Interviewer: A lysine on a short helix, flanked by an antibody's aspartates, marks this site on Protein yippee-like PJ691.02 from Schizosaccharomyces pombe.

The target is: MGRYYPVHLKSRCYVCAKCKTHLAFKGHLLSHDYRGKNGPACLFKRVENVIEMEPKTEQMSTGRFIVRHIHCCRCHTYIGWKYVSSYEPSQKFKDGHYILEMQDAVLQRDDPEPDDCFIHPPITFLSSSFS

The starting antibody Fv is: VH: QITLKESGPTLVKPTQTLTLTCTFSGFSLTDGVTSFSWIRQPPGKALEWLASISEYGEKSYNPSLKSRLTVTKDTSKNQVVLTMTNMDPVDTATYYCARAETLNLFYWGQGTLVTVSS VL: DIQMTQSPSSLSTSVGDRVTITCRASQDINDDLAWYQQKPGKAPKLLIYDADTLASGVASRFSGSGSGTDFTFTISSLQPEDVATYFCQQYFSTPYTFGQGTKLEIK

Predicted complex (target, then binder):
Amino acid sequence: MGRYYPVHLKSRCYVCAKCKTHLAFKGHLLSHDYRGKNGPACLFKRVENVIEMEPKTEQMSTGRFIVRHIHCCRCHTYIGWKYVSSYEPSQKFKDGHYILEMQDAVLQRDDPEPDDCFIHPPITFLSSSFS
Amino acid sequence: QITLKESGPTLVKPTQTLTLTCTFSGFSLTDGVTSFSWIRQPPGKALEWLASISEYGEKSYNPSLKSRLTVTKDTSKNQVVLTMTNMDPVDTATYYCARAETLNLFYWGQGTLVTVSS
Amino acid sequence: DIQMTQSPSSLSTSVGDRVTITCRASQDINDDLAWYQQKPGKAPKLLIYDADTLASGVASRFSGSGSGTDFTFTISSLQPEDVATYFCQQYFSTPYTFGQGTKLEIK
Repeated sequence: MGRYYPVHLKSRCYVCAKCKTHLAFKGHLLSHDYRGKNGPACLFKRVENVIEMEPKTEQMSTGRFIVRHIHCCRCHTYIGWKYVSSYEPSQKFKDGHYILEMQDAVLQRDDPEPDDCFIHPPITFLSSSFS
Repeated sequence: QITLKESGPTLVKPTQTLTLTCTFSGFSLTDGVTSFSWIRQPPGKALEWLASISEYGEKSYNPSLKSRLTVTKDTSKNQVVLTMTNMDPVDTATYYCARAETLNLFYWGQGTLVTVSS
Repeated sequence: DIQMTQSPSSLSTSVGDRVTITCRASQDINDDLAWYQQKPGKAPKLLIYDADTLASGVASRFSGSGSGTDFTFTISSLQPEDVATYFCQQYFSTPYTFGQGTKLEIK
């Protein structure tokens, strides 16, 4: 059984500010109340058309996390990170969710243009996979 | 088909702690994120958002009231609970629980009037 | 905090008339704005979200427009059952805030 949206939620999405590649549906937005390195950021349940980098341990204002930094799959612009694992129990709700920095991911009210990348799950870089 | 109902005391004395329970039934399955919010409305005044808790357990609070508020969710009982400490007569209001889909409050309970007086 | 300011505070007009209510945000909120209808003694009902998207089951005479800071809610042809208080709400950032409301009456 799949979930359904109200009729119009899927018509809105966040796109790469540079190349307009589809990054996330607005319906997958969890919270506006985050900050990235360069300004406001939003937490998302799922993202599309991104490349996940190798995991890194990062200290943030809410605790320590293992994250994967993410880039647009088409233009390779840095766009945010994935929370892989949270060290603090109170922060575990972030695990598996994504941050998009709003400087690099902009809301577009219409569907992506027809020539955008097919929607892909995130592509994960592993050292052995790329060597 | 989705229903929400607030329950708890209707009369509270100043300084006491208010505990309100929202019991929900029926589910609309959605690919979007769901959350529950508590909103209050003093008689004749604007609505004021108090707190929210997402399906993933993320909590958010109105900063002006954060030290007084706690929101929790018990999915096994289909309940969301708001606790508000140190009640004052200015807190007299109708308290609503509401269910959001992607931050939009599609479903509201009927509300419960809580009067705070000596 | 983002302040939401509605205009007018009250409005009295005739069945069949076009009704326009405005909402201004104290800062850019993109299109993260909803419009609600509230009748006396009842909970609010969501009519429009994302500034211009009609909620499921809501009559097509209701519409919304705008983005950024200036938003408009319209009833194309007022019906007797539309007597209510209408208010906007931003969900761009916490605390989520509501306009003070516009009371709509029929002459």

Designer: That is the target's Lys26. All structures and binding changes here are computed rather than measured. Binder residues carry HC or LC, for heavy or light chain, and unlabelled residues are the target's. Numbering is sequential along each chain.

Interviewer: Does the first trial, HC Val33 to Ile in CDR-H1, improve affinity?

Designer: No, predicted affinity is about equal, so the start remains the running best. Valine rests against His28, Leu30 and Lys45, with a backbone hydrogen bond to Gly27. With the bulkier isoleucine, the pose shifts and only Leu30 stays in touch. New contacts elsewhere may compensate.

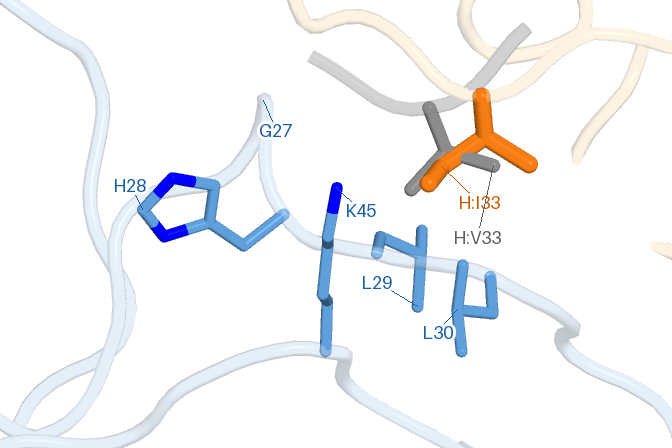
HC Val33 (gray) to Ile (orange), with target Gly27, His28, Leu30 and Lys45 in blue. Throughout, dashed lines are the polar contacts of just the one model drawn; a bond that most other predictions lack is treated as absent in the text.

Interviewer: Is LC Asp31 to Glu, in CDR-L1, favourable or unfavourable?

Designer: Probably unfavourable, by the prediction, so aspartate stays. It forms salt bridges with Arg12 and Lys26, while glutamate keeps only Arg12 in a shifted pose. The charge is unchanged, which suggests that reach matters.

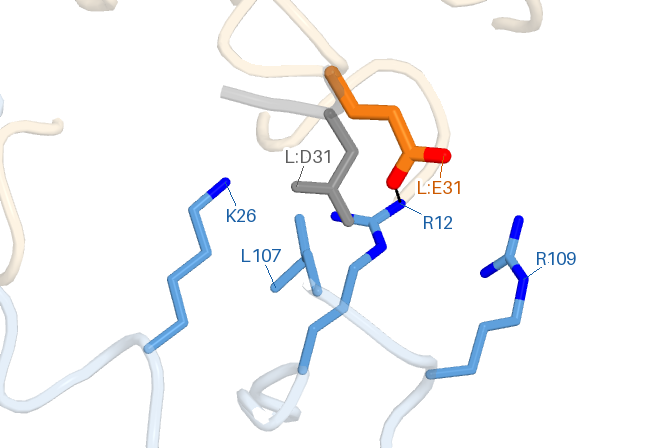
LC Asp31 to Glu, with target Arg12, Lys26 and Arg109.

Interviewer: Is LC Thr53 to Tyr, in CDR-L2, better, worse or the same?

Designer: Better in the model, and it becomes the running best. Threonine only grazes Arg12, whereas tyrosine lies along Lys10, Ser11 and Arg12 and hydrogen-bonds to Asp111. Its ring seems to fill unused space. HC Phe106 also meets Leu9, and LC Tyr49 bonds to the Lys10 backbone.

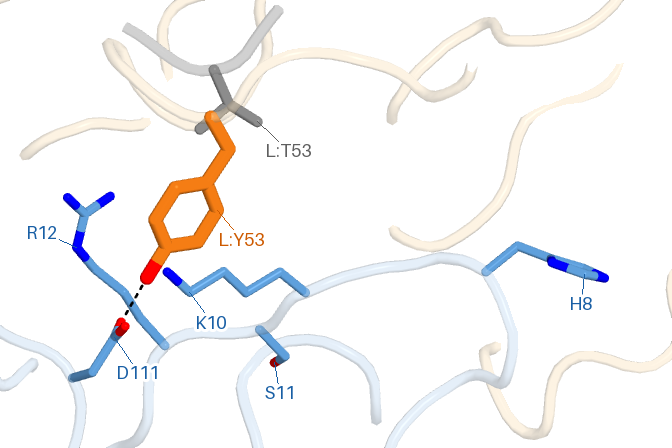
LC Thr53 to Tyr, with target Lys10, Ser11, Arg12 and Asp111.

Interviewer: Would HC Tyr56 to Glu, in CDR-H2, leave binding unaffected?

Designer: Yes, predicted binding is essentially unaffected, and tyrosine stays. The ring sits against Leu30 and His97. Glutamate keeps His97 and trades Leu30 for Phe93, apparently an even exchange.

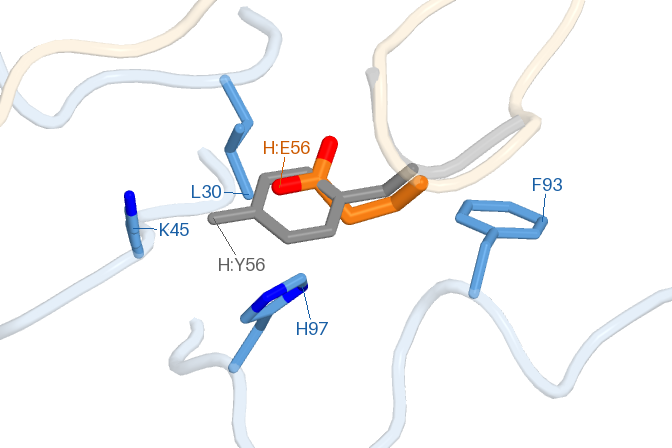
HC Tyr56 to Glu, with target Leu30, Phe93 and His97.

Interviewer: Suppose I claim that LC Tyr53 to Gln beats the running best. Do you agree?

Designer: I disagree; it is predicted to bind worse, so tyrosine is kept. Glutamine merely brushes Lys10 and Arg12, losing Ser11 and the Asp111 bond, and the supporting contacts from HC Phe106 and LC Tyr49 disappear. Like threonine, it probably offers too little flat surface.

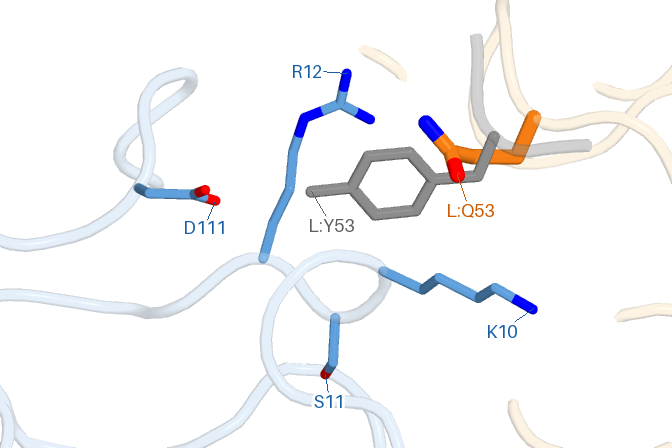
LC Tyr53 to Gln, with target Lys10, Ser11, Arg12 and Asp111.

Interviewer: Does HC Thr102 to Gly, in CDR-H3, give better affinity?

Designer: No, computed affinity is about equal, and threonine remains. It leans on Leu9 and Gly27, while glycine hardly reaches Gly27. New HC contacts with the target's C-terminal tail may offset that loss.

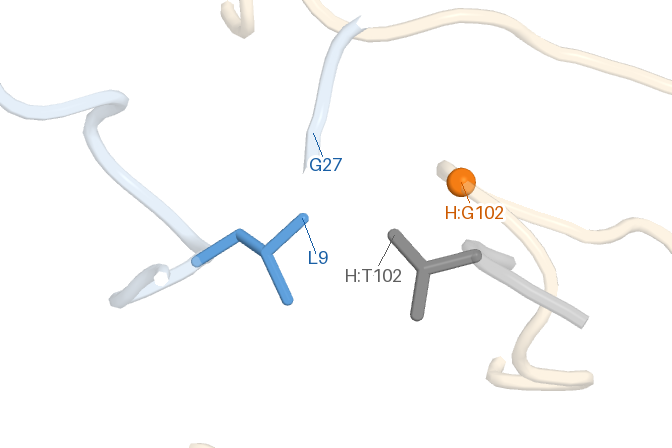
HC Thr102 to Gly, with target Leu9 and Gly27.

Interviewer: Is HC Glu58 to Met, in CDR-H2, favourable or unfavourable?

Designer: Neither; it looks neutral in the model and is not adopted. Both side chains touch Phe93, and methionine adds Ser31. The negative charge seems dispensable here.

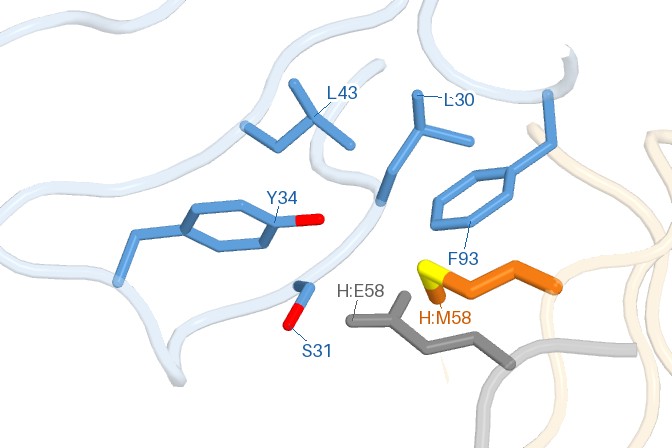
HC Glu58 to Met, with target Ser31, Tyr34 and Phe93.

Interviewer: How does HC Asp31 to Glu, in CDR-H1, compare with the running best?

Designer: It is predicted to be slightly worse, so aspartate stays. Aspartate hydrogen-bonds to His28 and pairs with the charges of Lys45 and Arg46. Glutamate keeps the Arg46 bridge and a bond from its own backbone to Lys45, but loses the rest. The shorter acid appears to fit this cluster more closely.

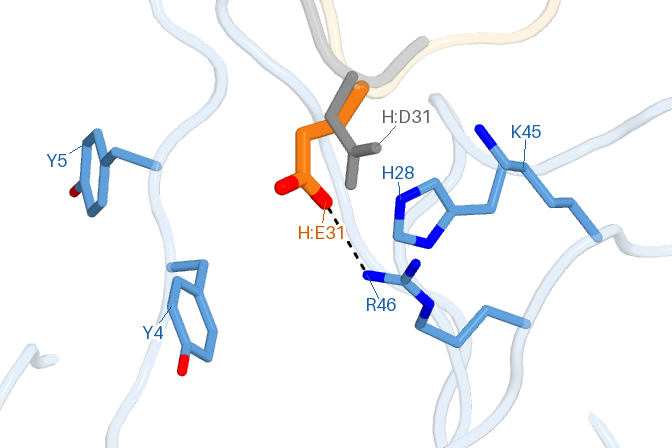
HC Asp31 to Glu, with target His28, Lys45 and Arg46.

Interviewer: Is it true that LC Ser93 to Asn, in CDR-L3, leaves binding unchanged?

Designer: Yes, essentially unchanged in the prediction, so serine remains. It scarcely meets Asp33, whereas asparagine hydrogen-bonds to Asp33 and the His32 backbone. However, HC Asp31 loses its salt bridges and LC Tyr53 its Asp111 bond, which may cancel the gain.

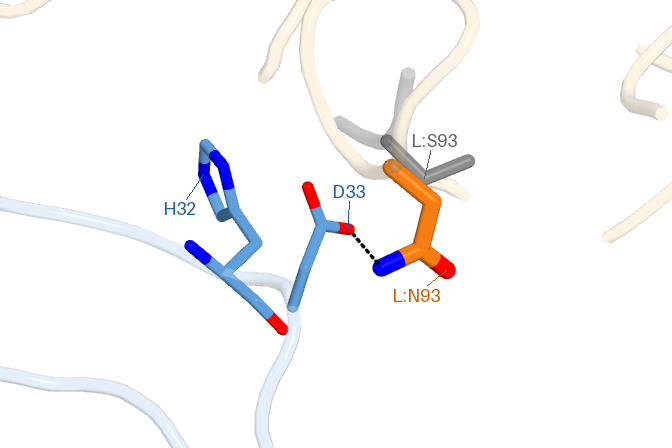
LC Ser93 to Asn, with target His32 and Asp33.

Interviewer: Agree or disagree: LC Asp32 to Trp, in CDR-L1, makes a better binder.

Designer: I disagree; predicted binding is far worse, and the substitution is dropped. Aspartate makes a salt bridge with Lys26 and a hydrogen bond with His32. With tryptophan, the antibody cannot be placed reliably, so there are no new contacts to read. Lost charge and added bulk are both plausible causes.

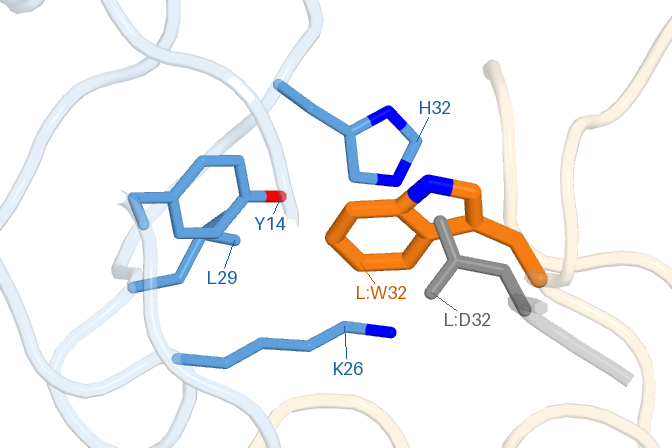
LC Asp32 to Trp, with target Lys26, Leu29 and His32.

Interviewer: Does HC Gly32 to Val, in CDR-H1, raise affinity?

Designer: Yes, modelled affinity is slightly better, making this the running best. Glycine only skims Gly27 and Lys45, while valine settles against Pro6, Leu9 and Gly27. A small hydrophobic side chain probably helps by covering that nonpolar patch.

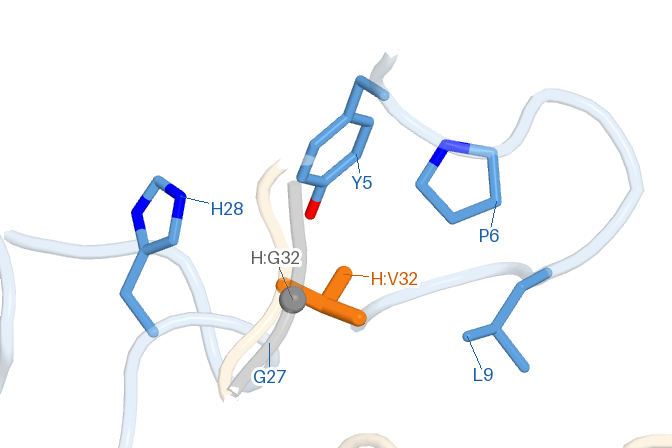
HC Gly32 to Val, with target Pro6, Leu9 and Gly27.

Interviewer: Is LC Asp31 to Trp favourable or unfavourable?

Designer: Strongly unfavourable in the prediction, so aspartate is retained. In the running best it bridges to Arg12 and Arg109, while tryptophan yields no trustworthy arrangement of the complex. Together with the glutamate trial, this suggests that the basic patch prefers a short acid.

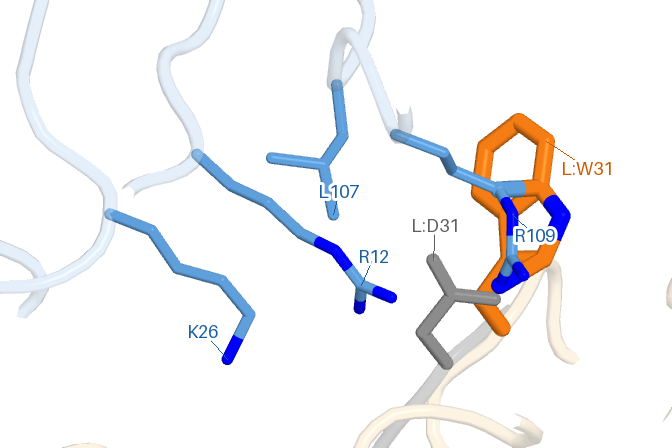
LC Asp31 to Trp, with target Arg12, Lys26 and Arg109.

Interviewer: Is LC Asn30 to Phe, in CDR-L1, better, worse or the same?

Designer: About the same, as computed, and asparagine stays. It has only a glancing contact with Leu107, and phenylalanine finds no lasting partner. A ring presumably adds little without a surface to lie on.

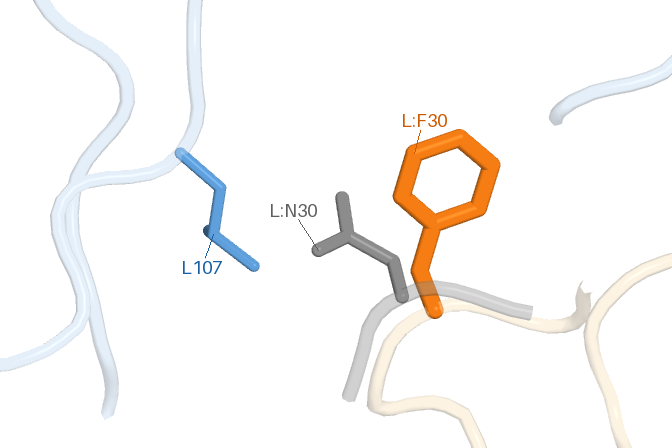
LC Asn30 to Phe, with target Leu107.

Interviewer: Would LC Tyr91 to Ser, in CDR-L3, leave binding unaffected?

Designer: No, binding is expected to rise, and this becomes the running best. Either residue hydrogen-bonds to His32 through its own backbone, so the contacts do not explain the gain.

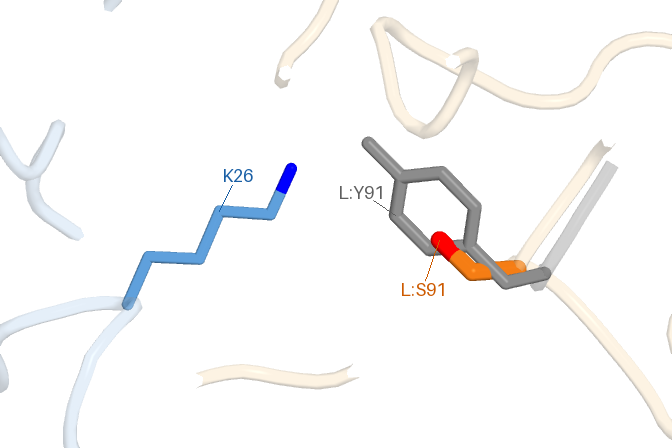
LC Tyr91 to Ser, with target Lys26.

Interviewer: Suppose I claim that HC Tyr56 to Glu, made on this running best, improves binding. Do you agree?

Designer: I disagree; it is predicted to bind far worse, and tyrosine stays. The ring rests on Leu30, Lys45 and His97. With glutamate, the antibody adopts a different pose, where that residue touches Tyr34 and Thr62 and forms a salt bridge with Lys94. The same substitution looks neutral without HC Val32 and LC Ser91, so its effect seems to depend on the surrounding design.

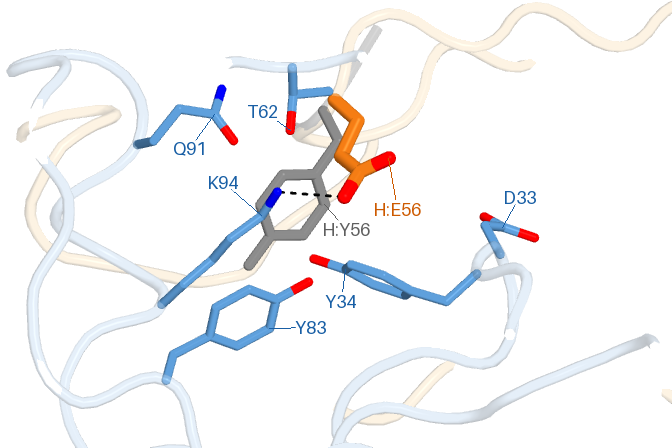
HC Tyr56 to Glu, with the old binder laid onto the new pose, beside target Tyr34, Thr62 and Lys94.

Interviewer: Which design is best overall?

Designer: The one combining LC Thr53 to Tyr, HC Gly32 to Val and LC Tyr91 to Ser. It is predicted to bind far better than the start, with moderate confidence in the modelled interface.

Its sequence is: VH: QITLKESGPTLVKPTQTLTLTCTFSGFSLTDVVTSFSWIRQPPGKALEWLASISEYGEKSYNPSLKSRLTVTKDTSKNQVVLTMTNMDPVDTATYYCARAETLNLFYWGQGTLVTVSS VL: DIQMTQSPSSLSTSVGDRVTITCRASQDINDDLAWYQQKPGKAPKLLIYDADYLASGVASRFSGSGSGTDFTFTISSLQPEDVATYFCQQSFSTPYTFGQGTKLEIK

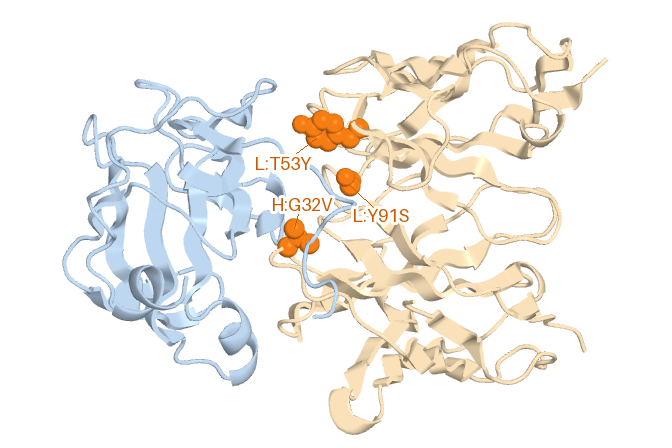
The whole final complex, with the target pale blue, the binder pale orange and the side chains that differ from the start as orange spheres.

Interviewer: What does this target want from a binder?

Designer: The predictions favour short acids facing its basic residues: LC Asp31 at Arg12, Lys26 and Arg109, LC Asp32 at Lys26, and HC Asp31 at Lys45 and Arg46. LC Asp50 and LC Asp52 add salt bridges, though no trial tests them.

Around those charges, the predictions favour tyrosine at LC 53 along Lys10 to Arg12, valine at HC 32 beside Leu9, tyrosine at HC 56 against Leu30 and His97, and, for unclear reasons, serine at LC 91. They argue against tryptophan at LC 31 or LC 32 and, less strongly, against lengthening HC Asp31 or LC Asp31 to glutamate. They also disfavour glutamate at HC 56 in the final design, a reason to recheck any neutral substitution once other positions change.